# Side-chain requirements of a minibinder against a RelE/StbE toxin

A lone phenylalanine, the only aromatic residue of the binding site, lay on a strand of the target, a RelE/StbE family addiction module toxin from Dyadobacter. The site also took in neighbouring strands, an isoleucine-bearing loop and part of a helix, and a 94-residue minibinder was varied against it. All structures and binding outcomes described here were computed, not measured.

Target sequence: MVYEIKWSPLAKKDYTDIISYLYDVGGDRSAEKFTDSLQASLERLERYPYIGTADEIIPSMRKLLLYKRYRLAYTVFENTVLVMNITHSSQRR

Starting binder: MSDREEVERVKEEVRRDLEEILRRVFDIVVKGEATEETIDEVMRAGESTKSKIREAYERFRARAKIRALEALAKLYEKFDKELNLLYRNLRKAL

A model of the two together, with the target as the first chain:
Amino acid sequence: MVYEIKWSPLAKKDYTDIISYLYDVGGDRSAEKFTDSLQASLERLERYPYIGTADEIIPSMRKLLLYKRYRLAYTVFENTVLVMNITHSSQRR
Amino acid sequence: MSDREEVERVKEEVRRDLEEILRRVFDIVVKGEATEETIDEVMRAGESTKSKIREAYERFRARAKIRALEALAKLYEKFDKELNLLYRNLRKAL
């Protein structure tokens, strides 16, 4: 275990909104698959924080693909990964 | 110094500035210290970086260097989008 995962308030809101949406449209199974994918991705980031795709111009910002084309946006400081937001690939921020 | 080397130097300076800004935002969010004052501090730092990009842009515009202008415009746009995301994060933490 090398890196600590922290969540911005915006990222927390994104997570709860996504879970609510997936539960409404796909039930427990859909929400569970997203949560499992997110958990696995966070465990990978704890060991390998730089596996997300760095932005071409500002590489301090990274994105990691999740279940059903969601993307986890994050940055890394010292021993900490800060999750900045979660978006669907059809949405651009 | 070549145009390409100058653009890369500006990109690296912008990267360093963004990293410092992101660290400050991280500290503010983690410690629950979002206020109008701390948000203003972050945004002033962001405007300082935008000015650096703008100044470089004007130097290349005076020399009619089209590829450098395109690179700097893209850099400015991307930096502005990331700064706005950080602003939204800070406002939600307020």

The binder met the target through helices 1 and 3. Each trial mutated the current lead, initially the starting binder, and was judged against it.

## Trial 1: R23Y

There was reason to expect that R23Y made binding much weaker. In helix 1, the binder's Arg23 had rested against the target's Phe77 and formed a salt bridge with its Glu78. With tyrosine, no reliable complex emerged, perhaps because a rigid, neutral ring could not supply both flexible packing and a positive charge.

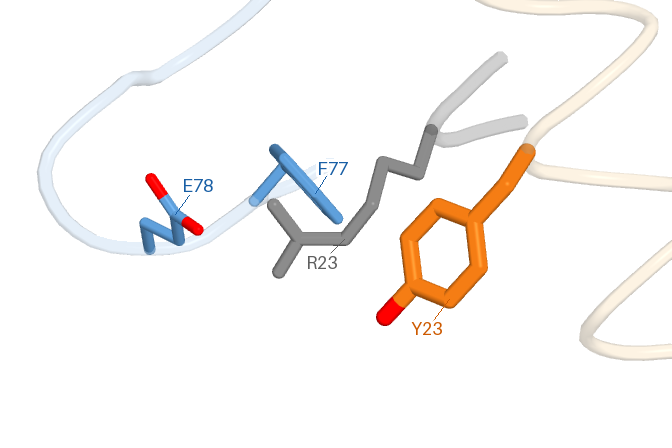
R23Y beside target Phe77 and Glu78, with the old side chain in gray, the new one in orange and target residues in blue. Throughout, dashed lines are the polar contacts of just the one model drawn; the text goes by what most predictions agree on, which may be fewer bonds.

## Trial 2: E19I and L85F

Relative to the current lead, E19I with L85F gave a poorer predicted binder. Glu19 in helix 1 had only grazed target Ser60 and Phe77, while Leu85 in helix 3 had leaned on target Asn85. The variant could not be placed with confidence, and neither mutation could be blamed separately.

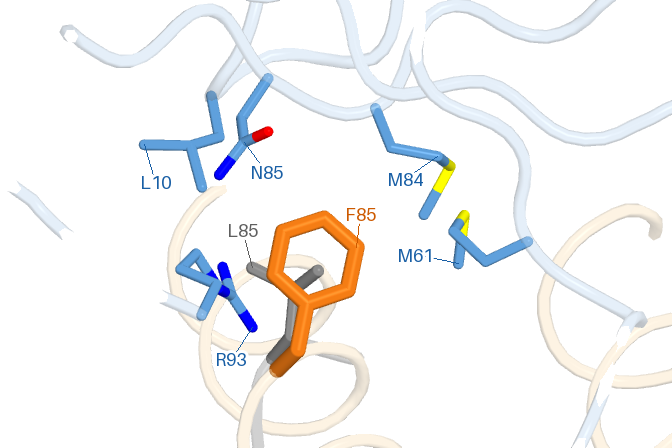
L85F with target Leu10, Met61, Met84, Asn85 and Arg93.

## Trial 3: R23H and R88H

R23H and R88H were introduced together, and predicted affinity worsened sharply. No dependable binding mode remained. Since Arg88 in helix 3 had scarcely reached target Leu10, the likelier cause was removal of the bridge from binder Arg23 to target Glu78, as in trial 1.

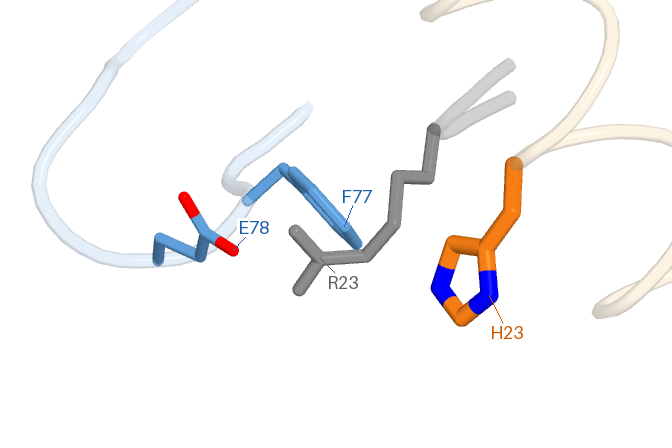
R23H beside target Phe77 and Glu78.

## Trial 4: R88E

With R88E installed, the design was expected to prove an equivalent binder. Glutamate brushed target Leu10 as lightly as arginine had, although binder Leu85 lost its contact with target Asn85. Tolerance of a charge reversal suggested that position 88 was peripheral. The mutation was not retained.

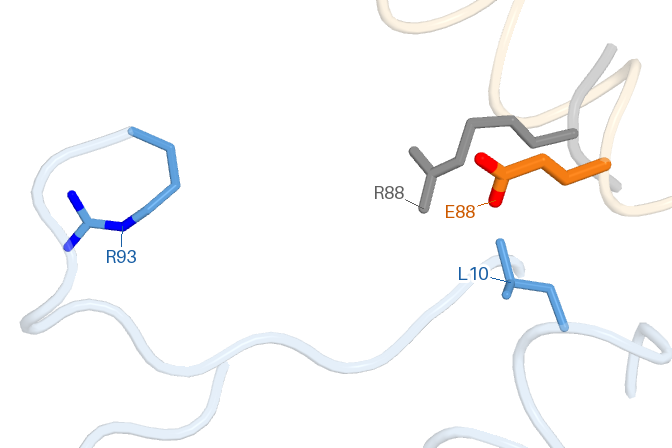
R88E with target Leu10 and Arg93.

## Trial 5: N89E

N89E was expected to make binding far weaker. Asn89 in helix 3 had packed against target Leu10 and hydrogen-bonded to target Ser8 and the backbone of target Met84. The glutamate variant had no trustworthy placement, possibly because a charge was costly to bury among these residues.

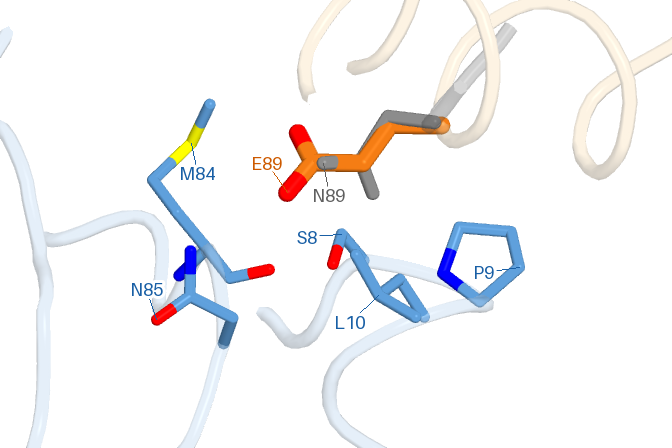
N89E among target Ser8, Pro9, Leu10, Met84 and Asn85.

## Trial 6: E82G and L86F

Compared with the current lead, E82G with L86F made a better predicted binder, and both helix 3 mutations were carried forward. Glycine gave up Glu82's contact with target Met61 but removed a negative charge close to target Asp55. Phe86 reached target Ile58, whereas leucine had merely skimmed target Met84.

Elsewhere, binder Leu18 gained contact with target Ile57, binder Val30 met target Leu82, and binder Glu19 hydrogen-bonded to the backbone of target Ser60. Binder Lys78 lost its salt bridge to target Asp55 and its contact with target Ile58. Reduced repulsion and fuller hydrophobic packing were both plausible causes, which this trial could not separate.

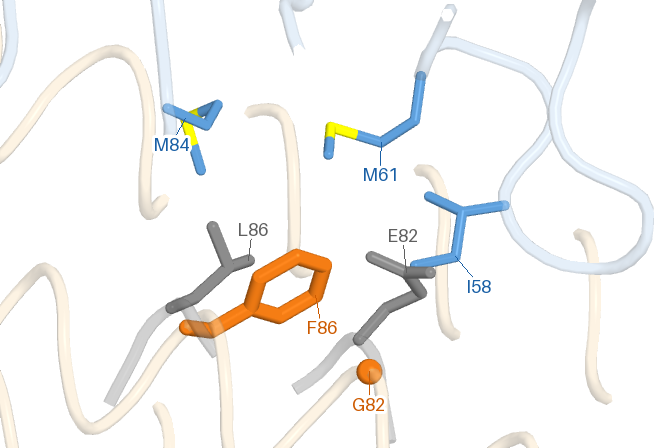
L86F and E82G with target Ile58, Met61 and Met84.

## Trial 7: F79A

Following F79A, predicted affinity improved greatly, and the mutation joined the current lead. Phe79 in helix 3 had touched target Ile58 in the starting design but by now had no stable partner. Alanine only grazed target Ile57, yet binder Leu22, Leu75 and Phe86 gained packing against target Met84, Ile57 and Met61, respectively. Removing an idle ring may have let the surrounding side chains settle closer.

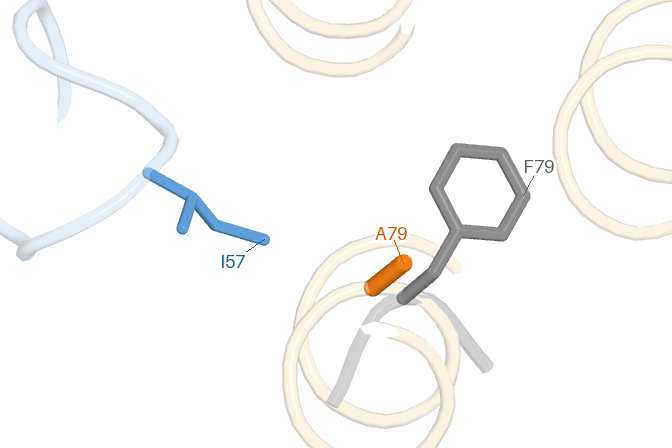
F79A beside target Ile57.

## Trial 8: L18Y and N89H

Carrying L18Y and N89H, the design was predicted to be a far inferior binder. Leu18 in helix 1 had lain against target Ile57 and Ile58, while binder Asn89 had engaged target Ser8, Leu10 and Met84. No convincing complex was obtained, and either larger ring might have crowded its site.

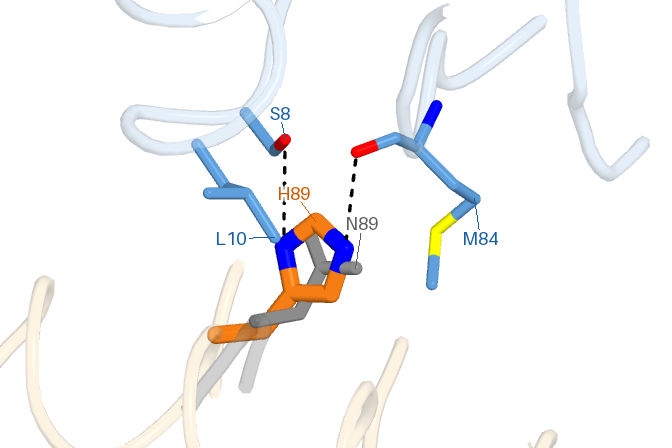
N89H with target Ser8, Leu10 and Met84.

## Trial 9: F86L and N89E

There were grounds to expect that F86L with N89E weakened binding. Binder Phe86 had covered target Ile58, Met61 and Met84, whereas leucine hardly reached the methionines. Binder Glu89 kept the packing and the hydrogen bond to target Ser8, but lacked the bond to the backbone of target Met84. Binder Leu18 and Leu75 also parted from target Ile57, and binder Leu85 from target Asn85. Both thinner packing and the added charge may have contributed.

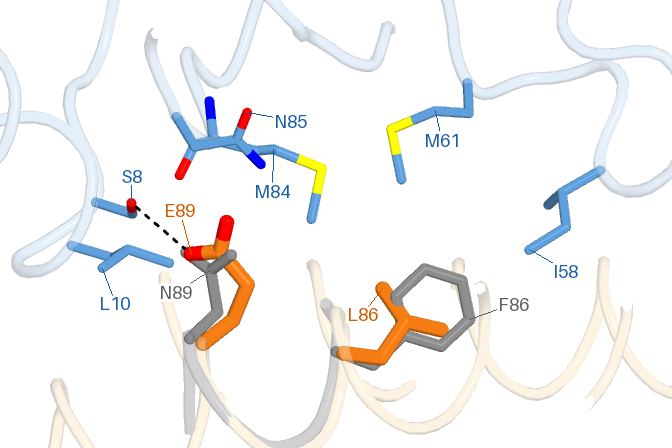
N89E and F86L with target Ser8, Leu10, Ile58, Met61 and Met84.

## Trial 10: F26I

Against the current lead, F26I produced a much poorer binder in the predictions. Phe26 in helix 1 had spanned target Phe77, Thr80 and Leu82, and with isoleucine the binder's position became uncertain. Hydrophobicity alone appeared insufficient, as a smaller, branched side chain probably could not cover these strands as the flat ring had.

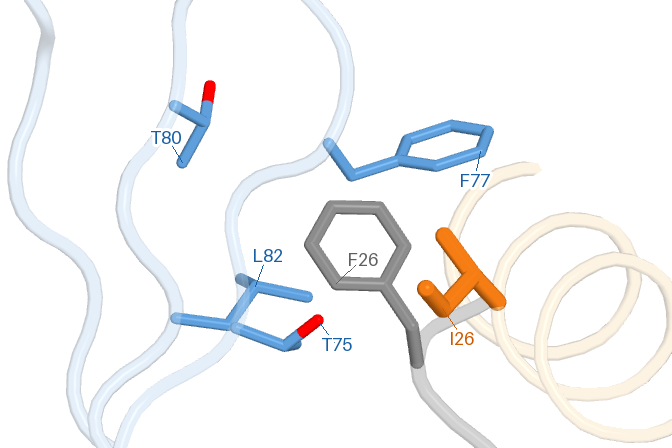
F26I with target Thr75, Phe77, Thr80 and Leu82.

## Trial 11: A93S

After A93S, computed affinity was essentially maintained. Near the end of helix 3, serine sat against target Pro9 as alanine had, and binder Glu19 gained contact with target Ile58. A small polar group seemed acceptable at this edge, but it was not adopted.

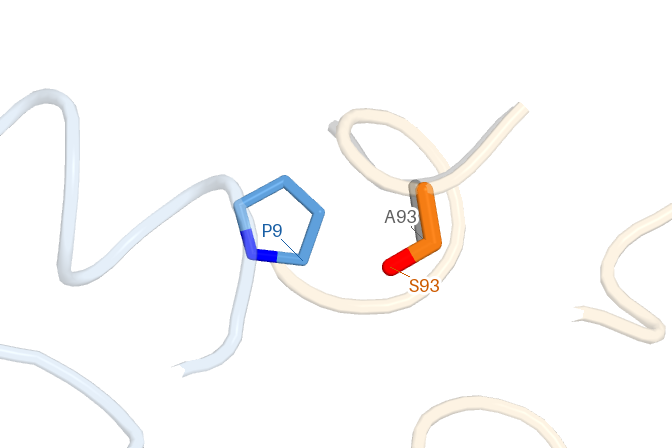
A93S beside target Pro9.

## Trial 12: R15K and A79Q

With R15K and A79Q in place, the design was modelled as an equivalent binder, and the current lead stood. In helix 1, lysine traded Arg15's contact with target Pro59 for one with target Ile57. Binder Gln79, like alanine, only brushed that isoleucine, while binder Phe86 lost touch with target Met84. Position 79 therefore did not seem to require alanine specifically.

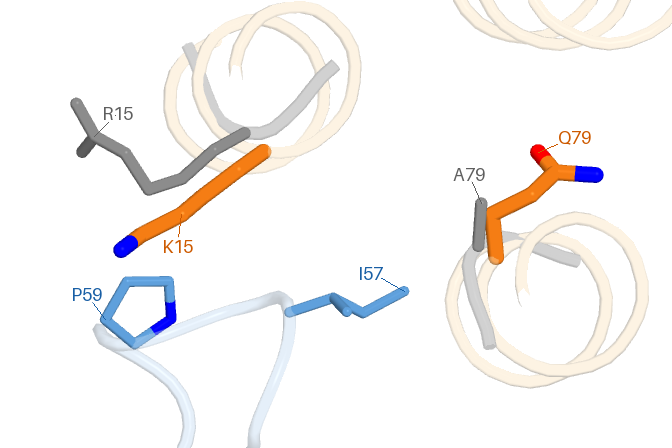
R15K and A79Q with target Ile57 and Pro59.

## Trial 13: R23N

There was reason to expect that R23N made binding weaker. Asparagine preserved the binder's packing against target Phe77 but could not form the salt bridge with target Glu78. Taken with the tyrosine and histidine variants, this suggested that the charge pair mattered in its own right.

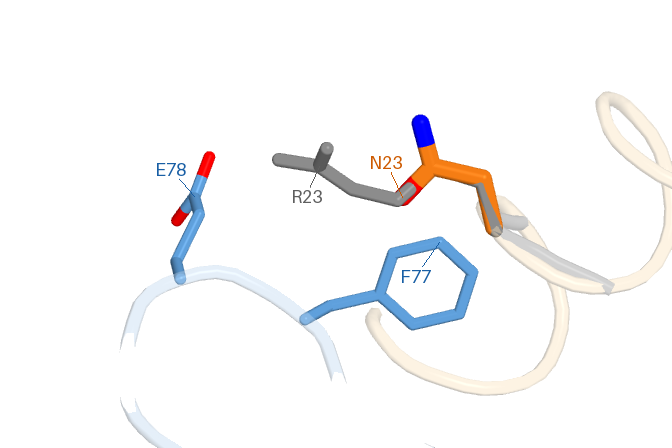
R23N beside target Phe77 and Glu78.

## Trial 14: V29R

Relative to the current lead, V29R gave a far poorer predicted binder. Val29 in helix 1 had nestled against target Ser8 and Leu82, and the arginine variant found no credible placement. A long, charged side chain was presumably ill suited to a space occupied by a compact, nonpolar one.

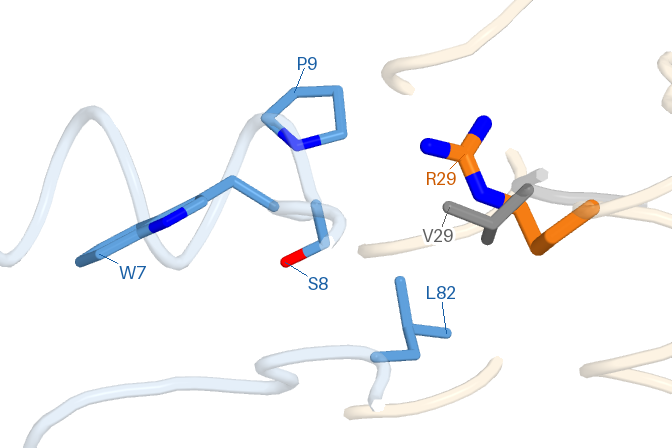
V29R with target Trp7, Ser8, Pro9 and Leu82.

## Trial 15: L69V

L69V was introduced, and predicted affinity improved, so the mutation was kept. Neither leucine nor valine at this helix 3 position made lasting contact with the target. Binder Glu19 gained packing against target Ile58, but the same gain had brought no benefit in trial 11, so the contacts did not explain the result.

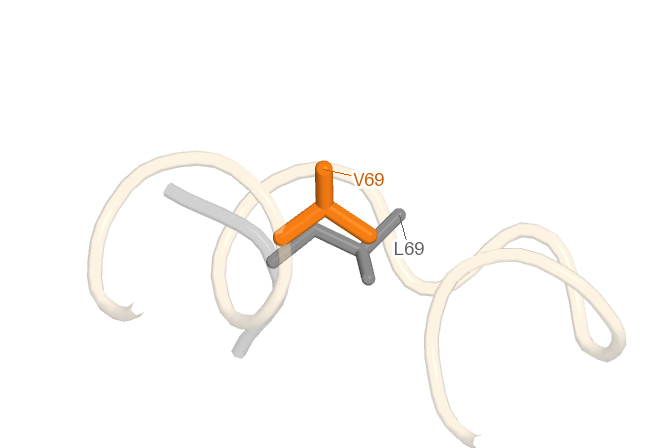
L69V, with no target residue near enough to be drawn.

## Trial 16: K92A

With K92A installed, the design was expected to bind about equally well. Lys92 in helix 3 had contacted target Pro9, Leu10 and Lys13, and alanine lost only the last of these. The outer part of the binder's lysine thus appeared dispensable, although the current lead remained unchanged.

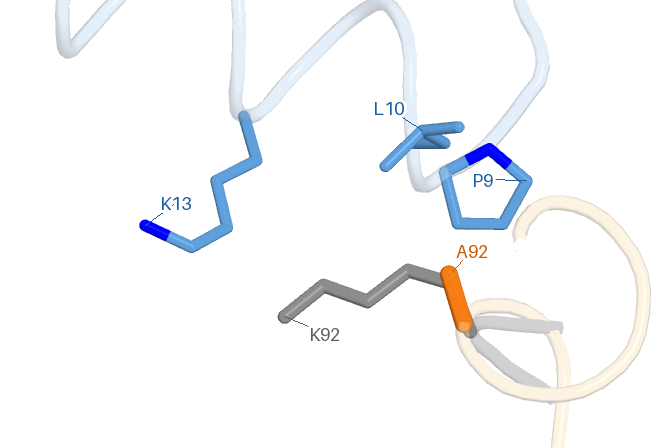
K92A with target Pro9, Leu10 and Lys13.

## Trial 17: R15N and N89L

R15N with N89L was expected to make binding neither stronger nor weaker, and the pair was not kept. Binder Asn15 left target Pro59 and only skimmed target Ile57. Binder Leu89 gave up asparagine's hydrogen bonds but still packed against target Leu10 and Met84. Binder Leu22 and Leu85 gained contacts with target Ile58 and Met84, respectively, while binder Phe86 parted from target Met61. Nonpolar packing may have compensated for the missing hydrogen bonds.

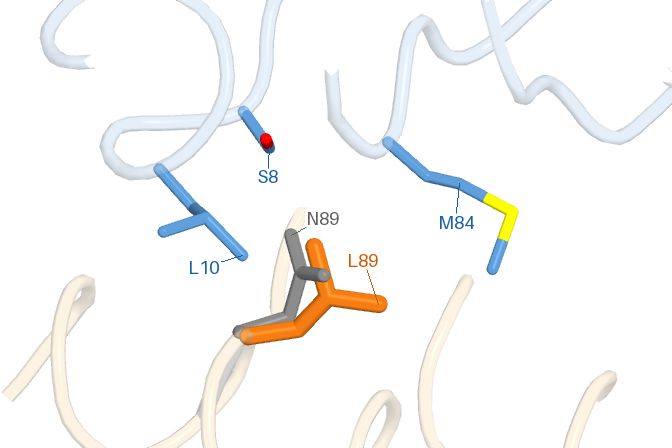
N89L with target Ser8, Leu10 and Met84.

## Trial 18: V29K

Compared with the current lead, V29K yielded a much poorer modelled binder. Lysine still touched target Leu82 but no longer packed against target Ser8. Binder Val30 also separated from target Leu82, and binder Ala93 from target Pro9. As with arginine, length and charge seemed to unsettle this end of the interface.

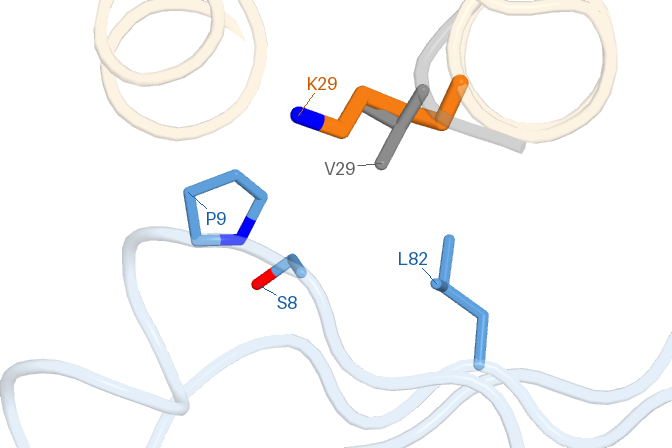
V29K with target Ser8, Pro9 and Leu82.

## Trial 19: A71D

After A71D, predicted affinity was maintained. Neither alanine nor aspartate at this helix 3 position engaged the target steadily, which probably explained why the charge was tolerated. The mutation was not carried forward.

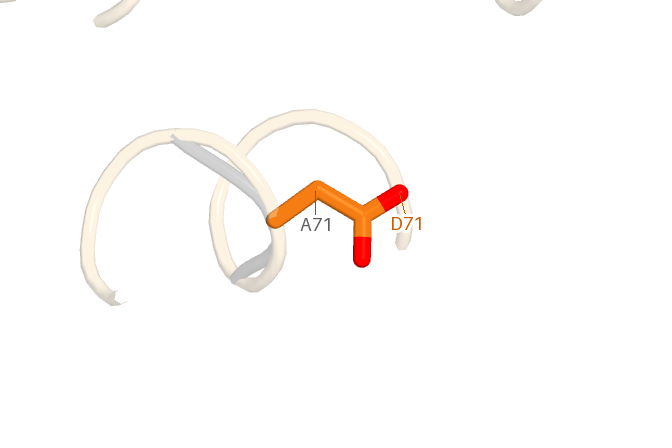
A71D, with no target residue near enough to be drawn.

## The final design and the preferences of the site

The best design was that of trial 15, which combined L69V, F79A, E82G and L86F. It was predicted to bind far better than the starting binder, and its interface was modelled with confidence.

Final binder: MSDREEVERVKEEVRRDLEEILRRVFDIVVKGEATEETIDEVMRAGESTKSKIREAYERFRARAKIRAVEALAKLYEKADKGLNLFYRNLRKAL

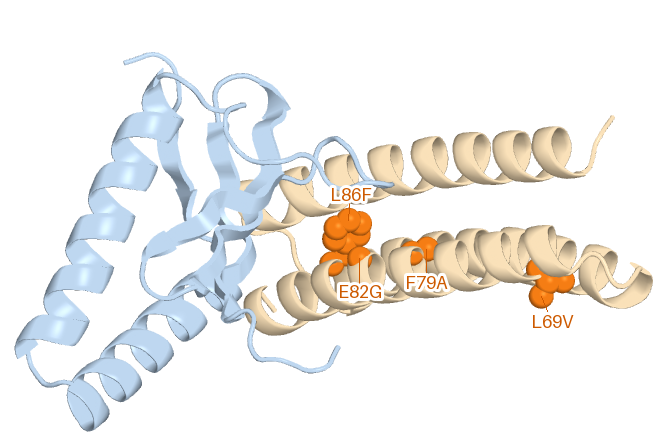
The whole final complex, with the target in pale blue, the binder in pale orange and the side chains that differ from the start as orange spheres.

On helix 1 of the binder, the predictions favored an arginine at 23 to pair with target Glu78, an aromatic ring at 26 over target Phe77, Thr80 and Leu82, and a compact nonpolar residue at 29 against target Ser8 and Leu82. Binder Leu18 and Leu22 extended the hydrophobic face to the target's Ile57 to Met61 loop, although neither was mutated alone.

On helix 3, they favored phenylalanine at 86, against target Ile58, Met61 and Met84, together with glycine at 82, the two never having been tested singly. In that setting, position 79 did better with alanine than with phenylalanine. Position 89 suited a neutral side chain of moderate size, either a hydrogen-bonding asparagine or, in one paired trial, leucine. Binder positions 15, 71, 88, 92 and 93 each tolerated change.

The predictions argued against neutral replacements for binder Arg23, loss of the ring at 26, long cationic side chains at 29 and glutamate at 89. Less certainly, they also disfavored histidine at 89 and an acidic residue facing target Asp55.